# Reshaping an antibody against a Rieske iron-sulfur subunit

We start with an antibody Fv set against the Rieske iron-sulfur subunit of an actinomycete cytochrome bc1 complex.

Target: MAAAGVGVTACSGPDEHNPRLPDPNAQATIAKSAVPEGSGVIVGEFVVTQPEKGEFAAYSAACPHQGCNVTDVVGDTIQCACHGSQFAVADGSMTQGPATTGLTPATVTEDGDELQLTA

Starting design: VH: EVQLVESGGGVVQPGGSLRLSCVASGFTFSDSRMNWVRQAPGKGLEWVAFVRSKGDRKYYAESVRGRFTISRDDSKNTVFLQMDSLRPEDTAIYYCAKTDPLGGSDLHRALLGHWGQGTLVTVSS VL: QSALTQPASVSGSPGQSITISCTGTSSDPIRRYYVSWYRQHPGEAPKAIIFDDSKRLSGISNRFSGSKFGNTASLTISGLQAEDEADYYCAATKGPYTWLFGGGTKVTVL

A model of the two together, with the target as the first chain:
């Protein structure tokens, strides 16, 4: 009888090995002023970008590679820490694998000084 | 009234080059996002190239990447398509088209709302 | 190659309704994109008729309606008239700056 409990397997969650799908019911709100021009910010299940002044794009934060949401936006690059995929702020396209597609677009709607994000 | 007028089409041998121009009027050209869209004889529409208002980002269809260069001269209200290494399959009417934003600030909501009448490029051996 | 699939042709008699489909692929699914429709009469440049999946441009008859469900967009022309005979294209913005077109549908009025 093996002592199978020796391994700390809490990190072996099933979701790290499967593609993460966008949540079809996700919603979020963010102030326009919180989105840097030429960059973006992660809010809930979304990344929202402002590639041109006063013009925004939203994407699901679900990384198309495996198991994770994107984790950070640094300058003009959206980053997924799990396996190092990167995506362009300008258009959501993949700029560095292992992901092979860009981020899934989401809807952004203006509401006064705020943006409403929906899947 | 928005107007887009293409010119520079003609007949050229394979491997040759042409430069297309599209002169715009009726809107603030320096704020515009401009496209080339082509249509081979008897075929459908194919998006070819895009340049954004600052001229700092340009996108191309895979079929023309490395051979075509889009550019703009805001002082002349003109967008250009430099076409090099032309092939018979590049034979088409080339349309200049303006991307119109659809209100609000969502960049994914856009329309090719204004088109020129096109200029014919024929690449024949 | 177009990334969006349309039937090559659709025909109808005057007064009937016809529908043109526009289907994305698994790699370019249109459920996440905004769809616009363009009409092209012979010898003319395309003209936009529908945007934002279902909204008509100014001056476009309410006989034209657009819809989108899942990975398929549809353009419906009701009360078909002779001037509706044209080629029709769907298009989508893949990214914020780039475009995908359908292969086009020739509409014939019998």
């Amino acid at each position: 009888m093996a002592a199978a409990g020796v391994g700390v397997t809490a990190c072996s969650g099933p979701d790290e090995h499967n593609p993460r799908l966008p949540d079809p019911n996700a919603q979020a709100t963010i102030a326009k002023s919180a989105v840097p021009e030429g960059s973006g910010v992660i809010v809930g299940e979304f990344v929202v970008t402002q590639p041109e002044k006063g013009e925004f794009a939203a994407y699901s934060a679900a990384c198309p590679h495996q198991g994770c949401n994107v984790t950070d936006v640094v300058g003009d690059t959206i980053q997924c820490a799990c396996h190092g995929s990167q995506f362009a702020v300008a258009d959501g396209s993949m700029t560095q694998g292992p992901a092979t597609t860009g981020l899934t677009p989401a809807t952004v709607t203006e509401d006064g000084d705020e943006l409403q994000l929906t899947a | 009234e928005v107007q887009l007028v293409e010119s520079g089409g003609g007949v050229v041998q394979p491997g040759g080059s042409l430069r297309l121009s599209c002169v715009a009027s009726g809107f603030t050209f320096s704020d515009s996002r401009m496209n080339w869209v082509r249509q081979a004889p008897g075929k459908g529409l194919e998006w070819v190239a895009f340049v954004r208002s600052k001229g700092d980002r340009k996108y191309y269809a895979e079929s023309v990447r490395g051979r075509f260069t889009i550019s703009r001269d805001d002082s002349k209200n003109t967008v250009f398509l430099q076409m090099d290494s032309l092939r018979p399959e590049d034979t088409a009417i080339y349309y200049c088209a303006k991307t119109d934003p659809l209100g609000g600030s969502d960049l994914h909501r856009a329309l090719l709302g204004h088109w020129g009448q096109g200029t014919l490029v024929t690449v024949s051996s | 190659q177009s990334a969006l699939t349309q039937p090559a042709s659709v025909s109808g008699s005057p007064g009937q309704s016809i529908t043109i489909s526009c289907t994305g692929t698994s790699s370019d699914p249109i459920r996440r994109y905004y769809v616009s429709w363009y009409r092209q009469h012979p010898g003319e440049a395309p003209k936009a008729i529908i945007f934002d999946d279902s909204k008509r441009l100014s001056g476009i008859s309410n006989r034209f309606s657009g819809s989108k469900f899942g990975n398929t967009a549809s353009l419906t022309i009701s009360g078909l008239q002779a001037e509706d005979e044209a080629d029709y294209y769907c298009a989508a913005t893949k990214g914020p700056y780039t475009w995908l077109f359908g292969g086009g549908t020739k509409v014939t009025v019998l």

Every structure and every effect on binding here is a computed prediction, with nothing measured. Numbering runs sequentially along each chain; antibody residues carry VH or VL, and all others belong to the target.

How does the antibody sit? In CDR-H3, VH Ser105 and VH Leu107 pair their backbones with Phe56, while VH His108 rests against Ala57, Tyr59 and Pro105. VH Arg33 forms a salt bridge with Glu55, and CDR-H2 reaches Pro51, Glu52, Ala90 and Asp91. VL adds hydrogen bonds to Thr107 and Glu52. Each mutant is compared with the best design so far, the parent sequence.

## 1. VH 33 and 105

So if I introduce VH p.Arg33Pro + VH p.Ser105Thr, does binding go down? Yes, it is predicted to drop. The mutant has no reliable placement, so we reason from the old contacts. Proline cannot keep the salt bridge to Glu55, a plausible cost, although threonine might also disturb serine's hydrogen bond to Glu110.

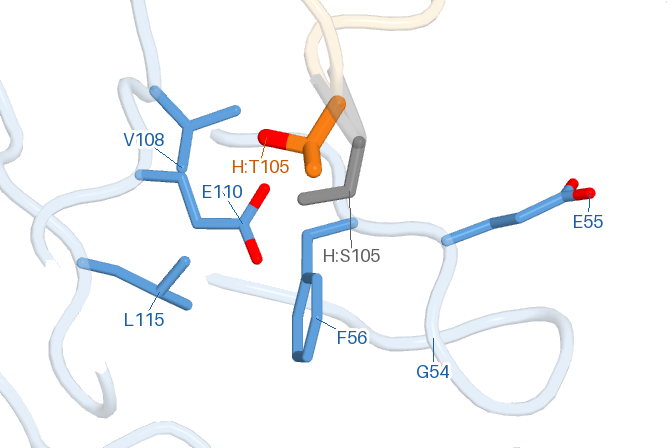
VH p.Ser105Thr near Phe56 and Glu110, with the old side chain gray, the new one orange and target residues blue. Here and below, any dashes link polar atoms that lie close in one sampled model; the description keeps to bonds found in a majority of the models.

## 2. VL 34 and 97

Does the VL p.Tyr34Thr + VL p.Tyr97Phe mutant hold the target more tightly? Seemingly not; its predicted grip loosens, and its position is uncertain. The tyrosines hydrogen-bond to Thr107 and Glu52, respectively. Threonine may be too short for the first bond, and phenylalanine lacks the hydroxyl for the second.

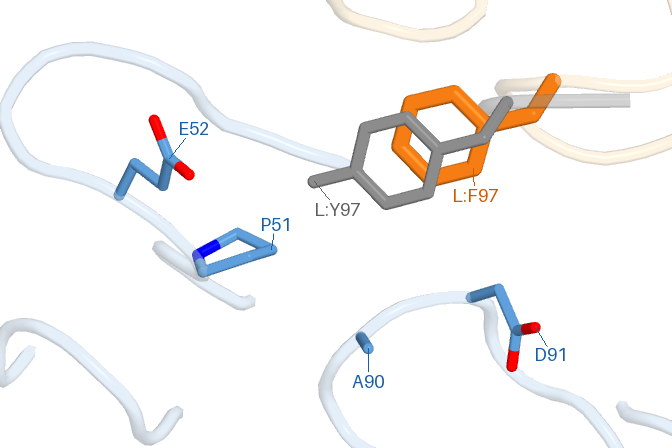
VL p.Tyr97Phe near Glu52, Ala90 and Asp91.

## 3. VH 59 and VL 33

Does VH p.Tyr59Arg + VL p.Tyr33Thr improve recognition? No, predicted recognition worsens. Originally, VH Tyr59 lies against Asp91 and VL Tyr33 grazes Pro105. Arginine beside an aspartate sounds attractive, but no dependable arrangement emerges, and the cause remains open.

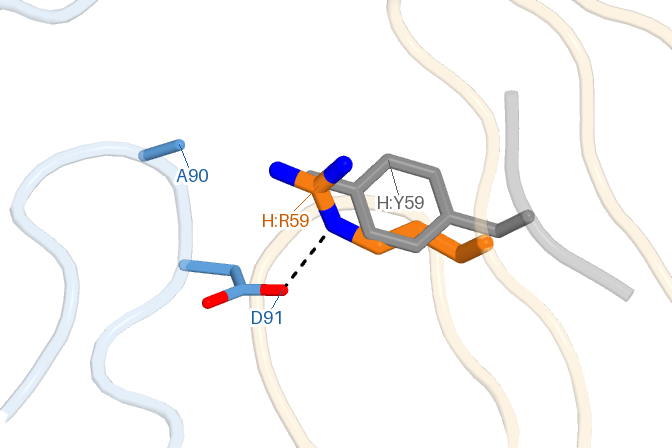
VH p.Tyr59Arg beside Ala90 and Asp91.

## 4. VH 57 and 59

Would you expect VH p.Arg57Val + VH p.Tyr59Asn to help the antibody engage? No, it is predicted to hinder engagement. The original side chains lean on Ala90 and Asp91. Shorter ones may fail to reach that loop, though the modelled complex is too uncertain to tell.

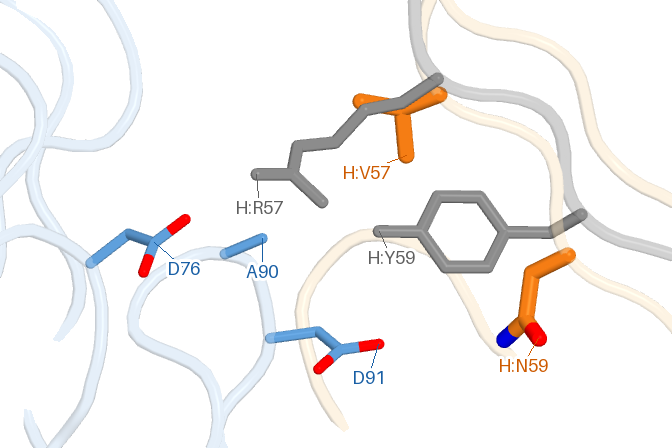
VH p.Arg57Val + VH p.Tyr59Asn near Asp76, Ala90 and Asp91.

## 5. VH 57 and 105

If I introduce VH p.Arg57Tyr + VH p.Ser105Val, does binding go down? No, predicted binding rises sharply, and this becomes the parent sequence.

VH Tyr57 keeps the contact with Ala90. VH Val105 gives up the hydrogen bond to Glu110 but still touches it, preserves the pairing with Phe56 and adds Thr109. Valine suits extended backbones, so a better fit may outweigh that lost bond and another, from VH Arg52 to Pro51. Either replacement could be responsible.

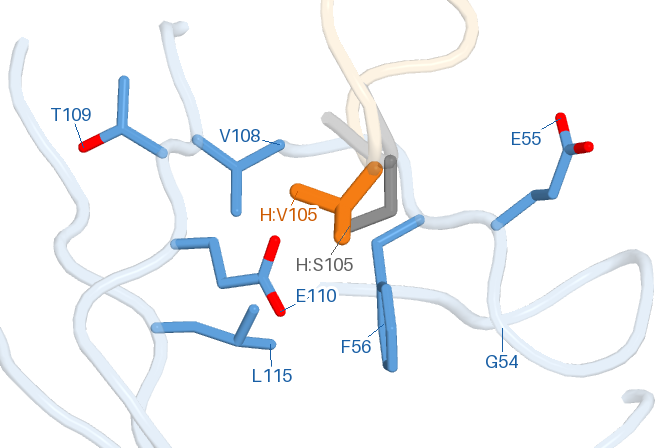
VH p.Ser105Val among Phe56, Thr109 and Glu110.

## 6. VH 53 and 110

Does the VH p.Ser53Arg + VH p.Ala110Gln mutant hold on more tightly? Seemingly yes, by prediction, and we carry both forward. Where serine hydrogen-bonds to Glu52, arginine forms salt bridges with both Glu52 and Glu55. VH Val105 also reaches Val108. Charge pairing is the likelier explanation, since VH 110 makes no lasting contact before or after, but the replacements are not tested apart.

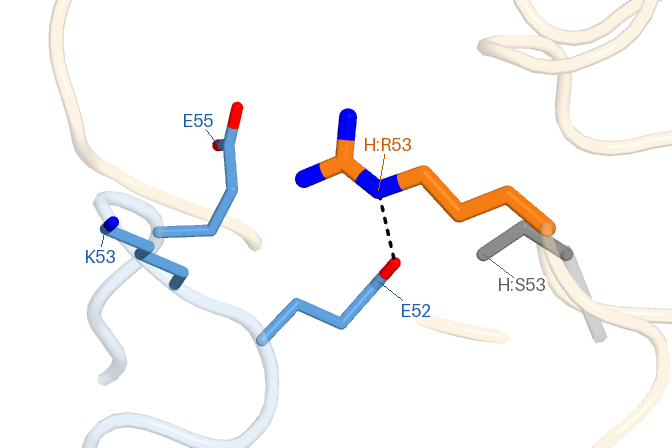
VH p.Ser53Arg beside Glu52, Lys53 and Glu55.

## 7. VH 56 and 101

Does VH p.Asp56Ser + VH p.Pro101Leu confer better recognition? No, computed recognition declines. Neither position steadily touches the target in either form, so the effect seems indirect. VH Val105 loses Val108 and Thr109, and VL Tyr33 loses Pro105. New polar contacts, including a salt bridge from VH Arg52 to Glu52, apparently do not compensate.

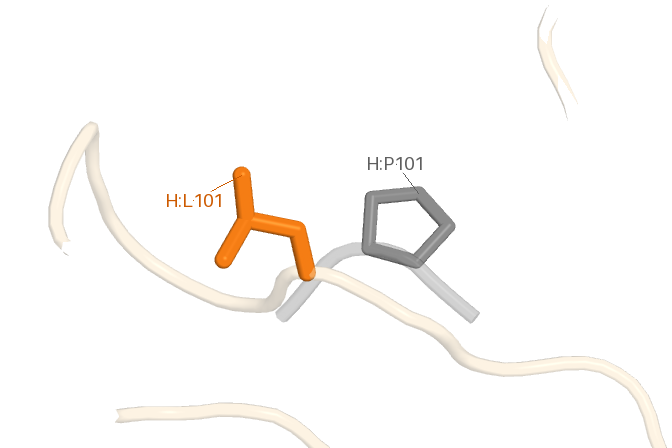
VH p.Pro101Leu, with no target residue close enough to draw.

## 8. VH 52 and 59, VL 97

Should VH p.Arg52Tyr + VH p.Tyr59Ser + VL p.Tyr97Trp help engagement? No, it is predicted to hinder it badly. VH Tyr52 stays against Glu52 and bonds to Glu55, VH Ser59 loses a faint contact, and VL Trp97 trades Glu52 for Ala90 and Asp91. Meanwhile Glu52 loses its salt bridge with VH Arg33 and lies near the negative VH Asp56, suggesting repulsion.

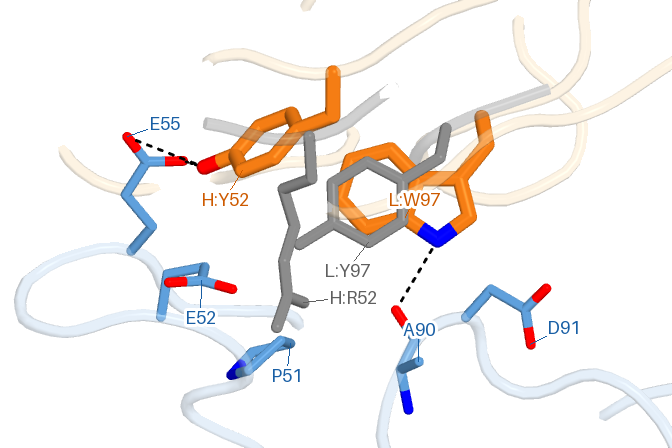
VH p.Arg52Tyr + VL p.Tyr97Trp near Glu52, Glu55 and Ala90.

## 9. VH 105 and 108, VL 97

If I introduce VH p.Val105Asn + VH p.His108Trp + VL p.Tyr97Arg, does binding fall? Yes, predicted binding falls steeply, with no trustworthy placement. In the parent sequence, valine lies across Phe56 and the Val108–Glu110 strand, histidine bonds to target Tyr59, and VL Tyr97 bonds to Glu52. Asparagine may pack poorly and tryptophan may crowd its site, but we cannot divide the blame.

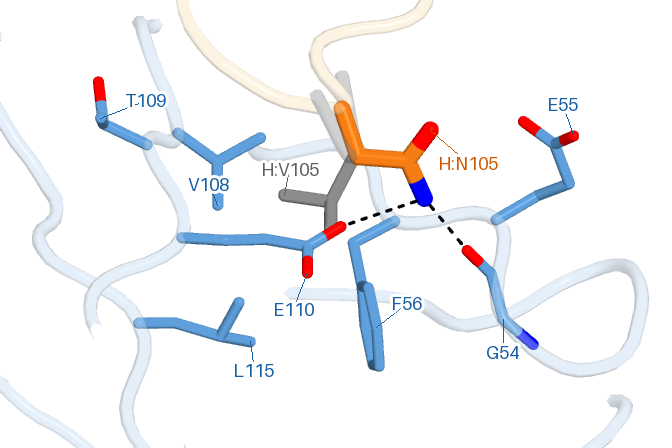
VH p.Val105Asn among Phe56, Val108 and Glu110.

## 10. VH 33, 106 and 107

Does VH p.Arg33Ile + VH p.Asp106Ser + VH p.Leu107Met tighten the hold? Seemingly not; the predicted grip loosens greatly, and the new contacts cannot be read. Isoleucine cannot replace arginine's salt bridges to Glu52 and Glu55. The other replacements may unsettle CDR-H3 where it meets Val108, Pro51 and Phe56.

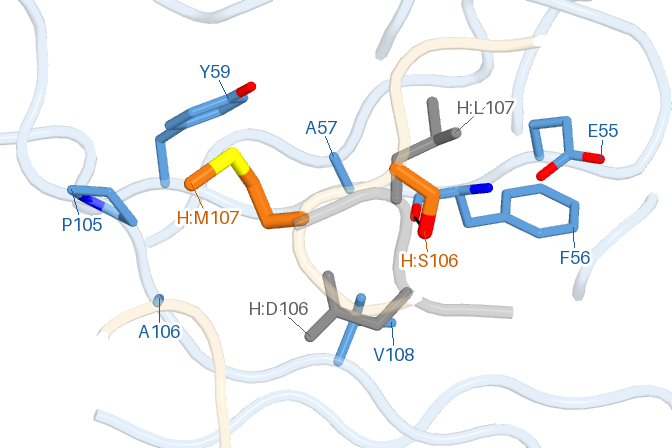
VH p.Asp106Ser + VH p.Leu107Met near Glu55, Phe56 and Val108.

## 11. VH 106, VL 32 and 34

Does VH p.Asp106Asn + VL p.Arg32Val + VL p.Tyr34Lys improve recognition? No, predicted recognition is far worse. VH Asn106 retains Val108, VL 32 shifts from Thr104 to Pro105, and VL 34 loses a glancing contact with Thr107. VH Val105 also leaves Val108. These modest changes do not explain so large a decline.

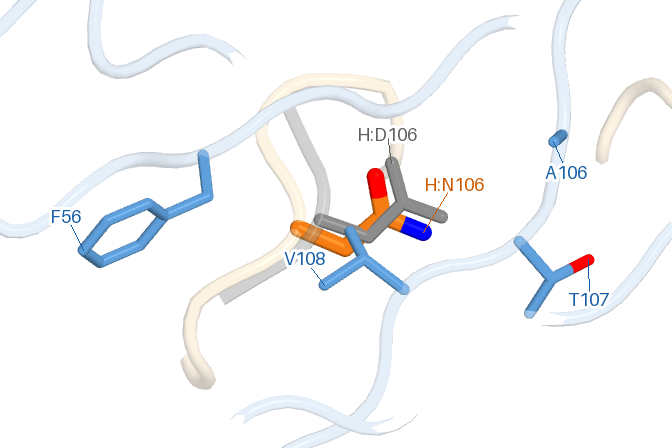
VH p.Asp106Asn beside Ala106, Thr107 and Val108.

## 12. VH 52, 56 and 101

Would you expect VH p.Arg52Ser + VH p.Asp56Ser + VH p.Pro101Leu to help? Yes, it is predicted to help, and all three enter the parent sequence. Both serines hydrogen-bond to Glu52, which gives up its salt bridges with VH Arg33 and VH Arg53. VH Leu101 now touches Glu55.

Compare mutant 7, which lacks only VH p.Arg52Ser. In this background, that replacement turns a loss into a gain, perhaps because removing a long side chain lets CDR-H2 close around Glu52.

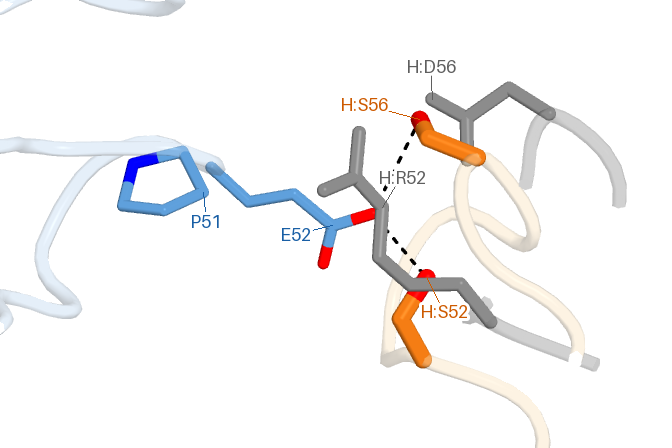
VH p.Arg52Ser + VH p.Asp56Ser beside Pro51 and Glu52.

## 13. VH 53 and VL 96

So if I introduce VH p.Arg53Tyr + VL p.Pro96Trp, does binding go down? Yes, predicted binding drops sharply. Tryptophan extends proline's contact with Asp91 to Ala57 and Ala90. But tyrosine forfeits the salt bridge to Glu55, VH Ser52 loses its bond to Glu52, and VH Lys54 loses bonds to Glu37 and Glu52. Extra packing seems a poor exchange for this polar network.

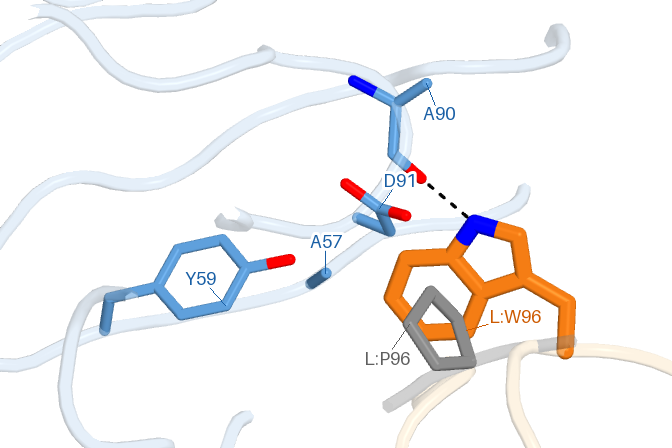
VL p.Pro96Trp near Ala57, Ala90 and Asp91.

## 14. VH 52, 53 and 105

Does the VH p.Ser52Gly + VH p.Arg53Gly + VH p.Val105Ser mutant hold more tightly? Seemingly not; its modelled grip is much weaker. The glycines abandon the contacts with Glu52, Lys53 and Glu55 and may make the loop floppier. VH Ser105 regains its hydrogen bond to Glu110 but no longer nestles against Phe56, although their backbones stay paired.

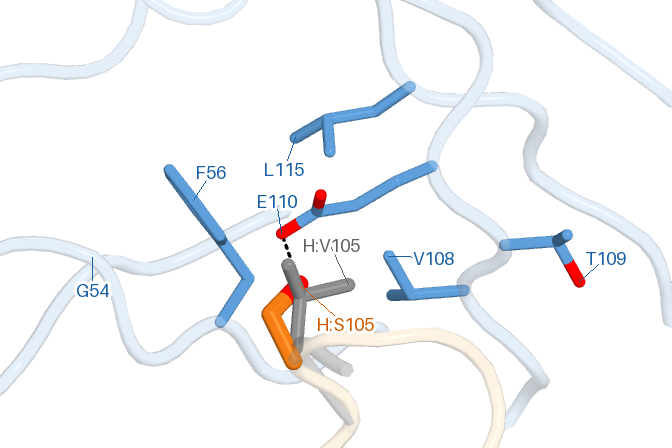
VH p.Val105Ser near Phe56 and Glu110.

## 15. VH 52 and 107, VL 96

Does VH p.Ser52Thr + VH p.Leu107Trp + VL p.Pro96Ile improve recognition? No, computed recognition worsens greatly. Threonine keeps the bond to Glu52, and VL 96 moves from Asp91 to Ala57. VH Trp107 retains only Glu55, losing Pro51, Ala57 and Phe56, backbone pairing included. Its ring is probably too bulky for leucine's place.

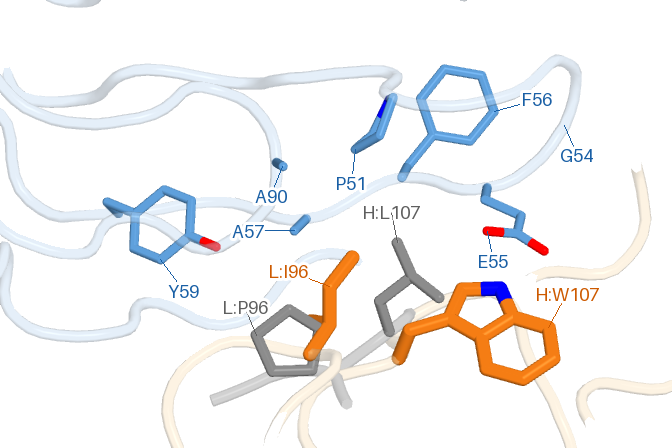
VH p.Leu107Trp + VL p.Pro96Ile near Glu55, Phe56 and Ala57.

## 16. VH 53, 54 and 105

Should VH p.Arg53Lys + VH p.Lys54Ser + VH p.Val105Thr help the antibody engage? No, engagement is predicted to suffer. Threonine preserves valine's contacts, so suspicion falls on CDR-H2. Despite its charge, VH Lys53 misses the salt bridge to Glu55. VH Ser54 bonds to Glu52 but cannot bridge to Glu37, and VH Ser56 loses its bonds to Glu52.

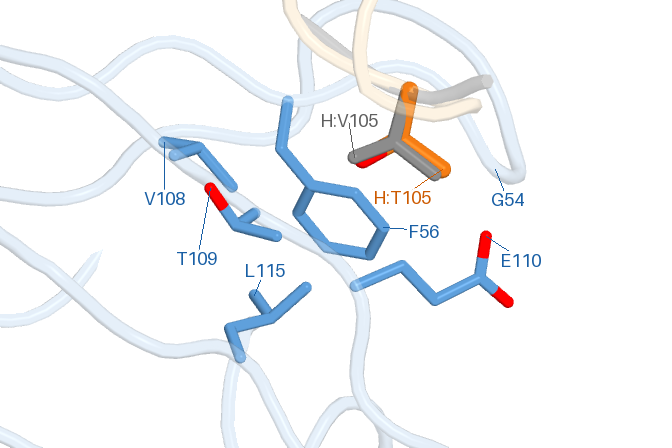
VH p.Val105Thr beside Phe56 and Glu110.

## 17. VH 57 and 106

If I introduce VH p.Tyr57Phe + VH p.Asp106Phe, does binding go down? Yes, predicted binding falls a long way. VH Phe57 keeps its packing but loses the hydrogen bond to Pro51's backbone. VH Phe106 touches more surface but loses the bond to Val108's backbone, while VH His108 loses those to Ala58 and Ala106. Nonpolar contact apparently cannot replace these anchors.

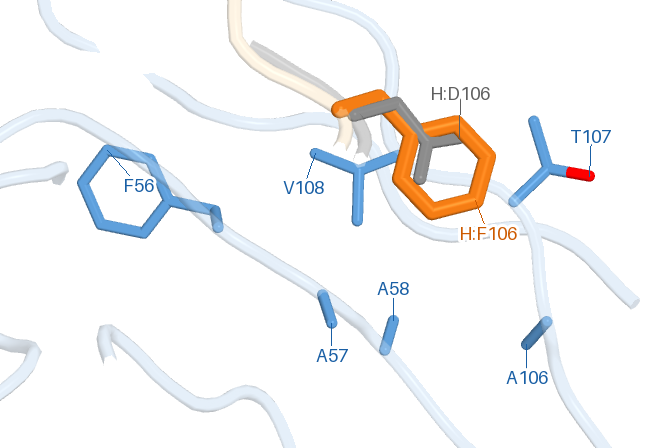
VH p.Asp106Phe near Ala57, Ala106, Thr107 and Val108.

## What does this target want?

The best design is mutant 12, predicted to bind far better than the start. It carries VH p.Arg52Ser + p.Ser53Arg + p.Asp56Ser + p.Arg57Tyr + p.Pro101Leu + p.Ser105Val + p.Ala110Gln, with VL unchanged.

Final design: VH: EVQLVESGGGVVQPGGSLRLSCVASGFTFSDSRMNWVRQAPGKGLEWVAFVSRKGSYKYYAESVRGRFTISRDDSKNTVFLQMDSLRPEDTAIYYCAKTDLLGGVDLHRQLLGHWGQGTLVTVSS VL: QSALTQPASVSGSPGQSITISCTGTSSDPIRRYYVSWYRQHPGEAPKAIIFDDSKRLSGISNRFSGSKFGNTASLTISGLQAEDEADYYCAATKGPYTWLFGGGTKVTVL

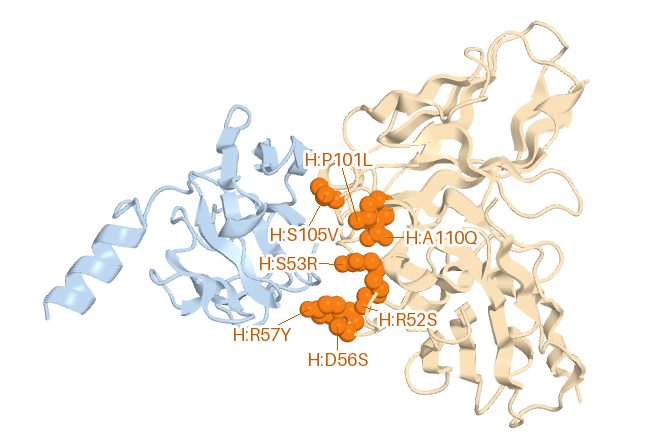
The final complex, target pale blue and antibody pale orange, with side chains that differ from the start as orange spheres.

Because replacements come in groups, preferences at single positions remain inferences. Along the target's strands, the predictions favor a CDR-H3 that pairs its backbone with Phe56, using moderately sized nonpolar side chains such as VH Val105 and VH Leu107. Beside them, VH Asp106 and VH His108 supply hydrogen bonds to the target's backbone.

At the acidic patch, they favor VH Arg33 and VH Arg53 for Glu55, VH Lys54 for Glu37, and small hydroxyl side chains at VH 52 and 56 together for Glu52. VH Tyr57 offers both a ring for packing and a hydroxyl for Pro51.

They disfavor combinations that put bulky aromatics at VH 106–108, strip those positive charges, or replace VH Tyr59, VL Tyr34 or VL Tyr97. Above all, they warn against gaining contact surface at the expense of the Phe56 pairing or the polar network around Glu52 and Glu55.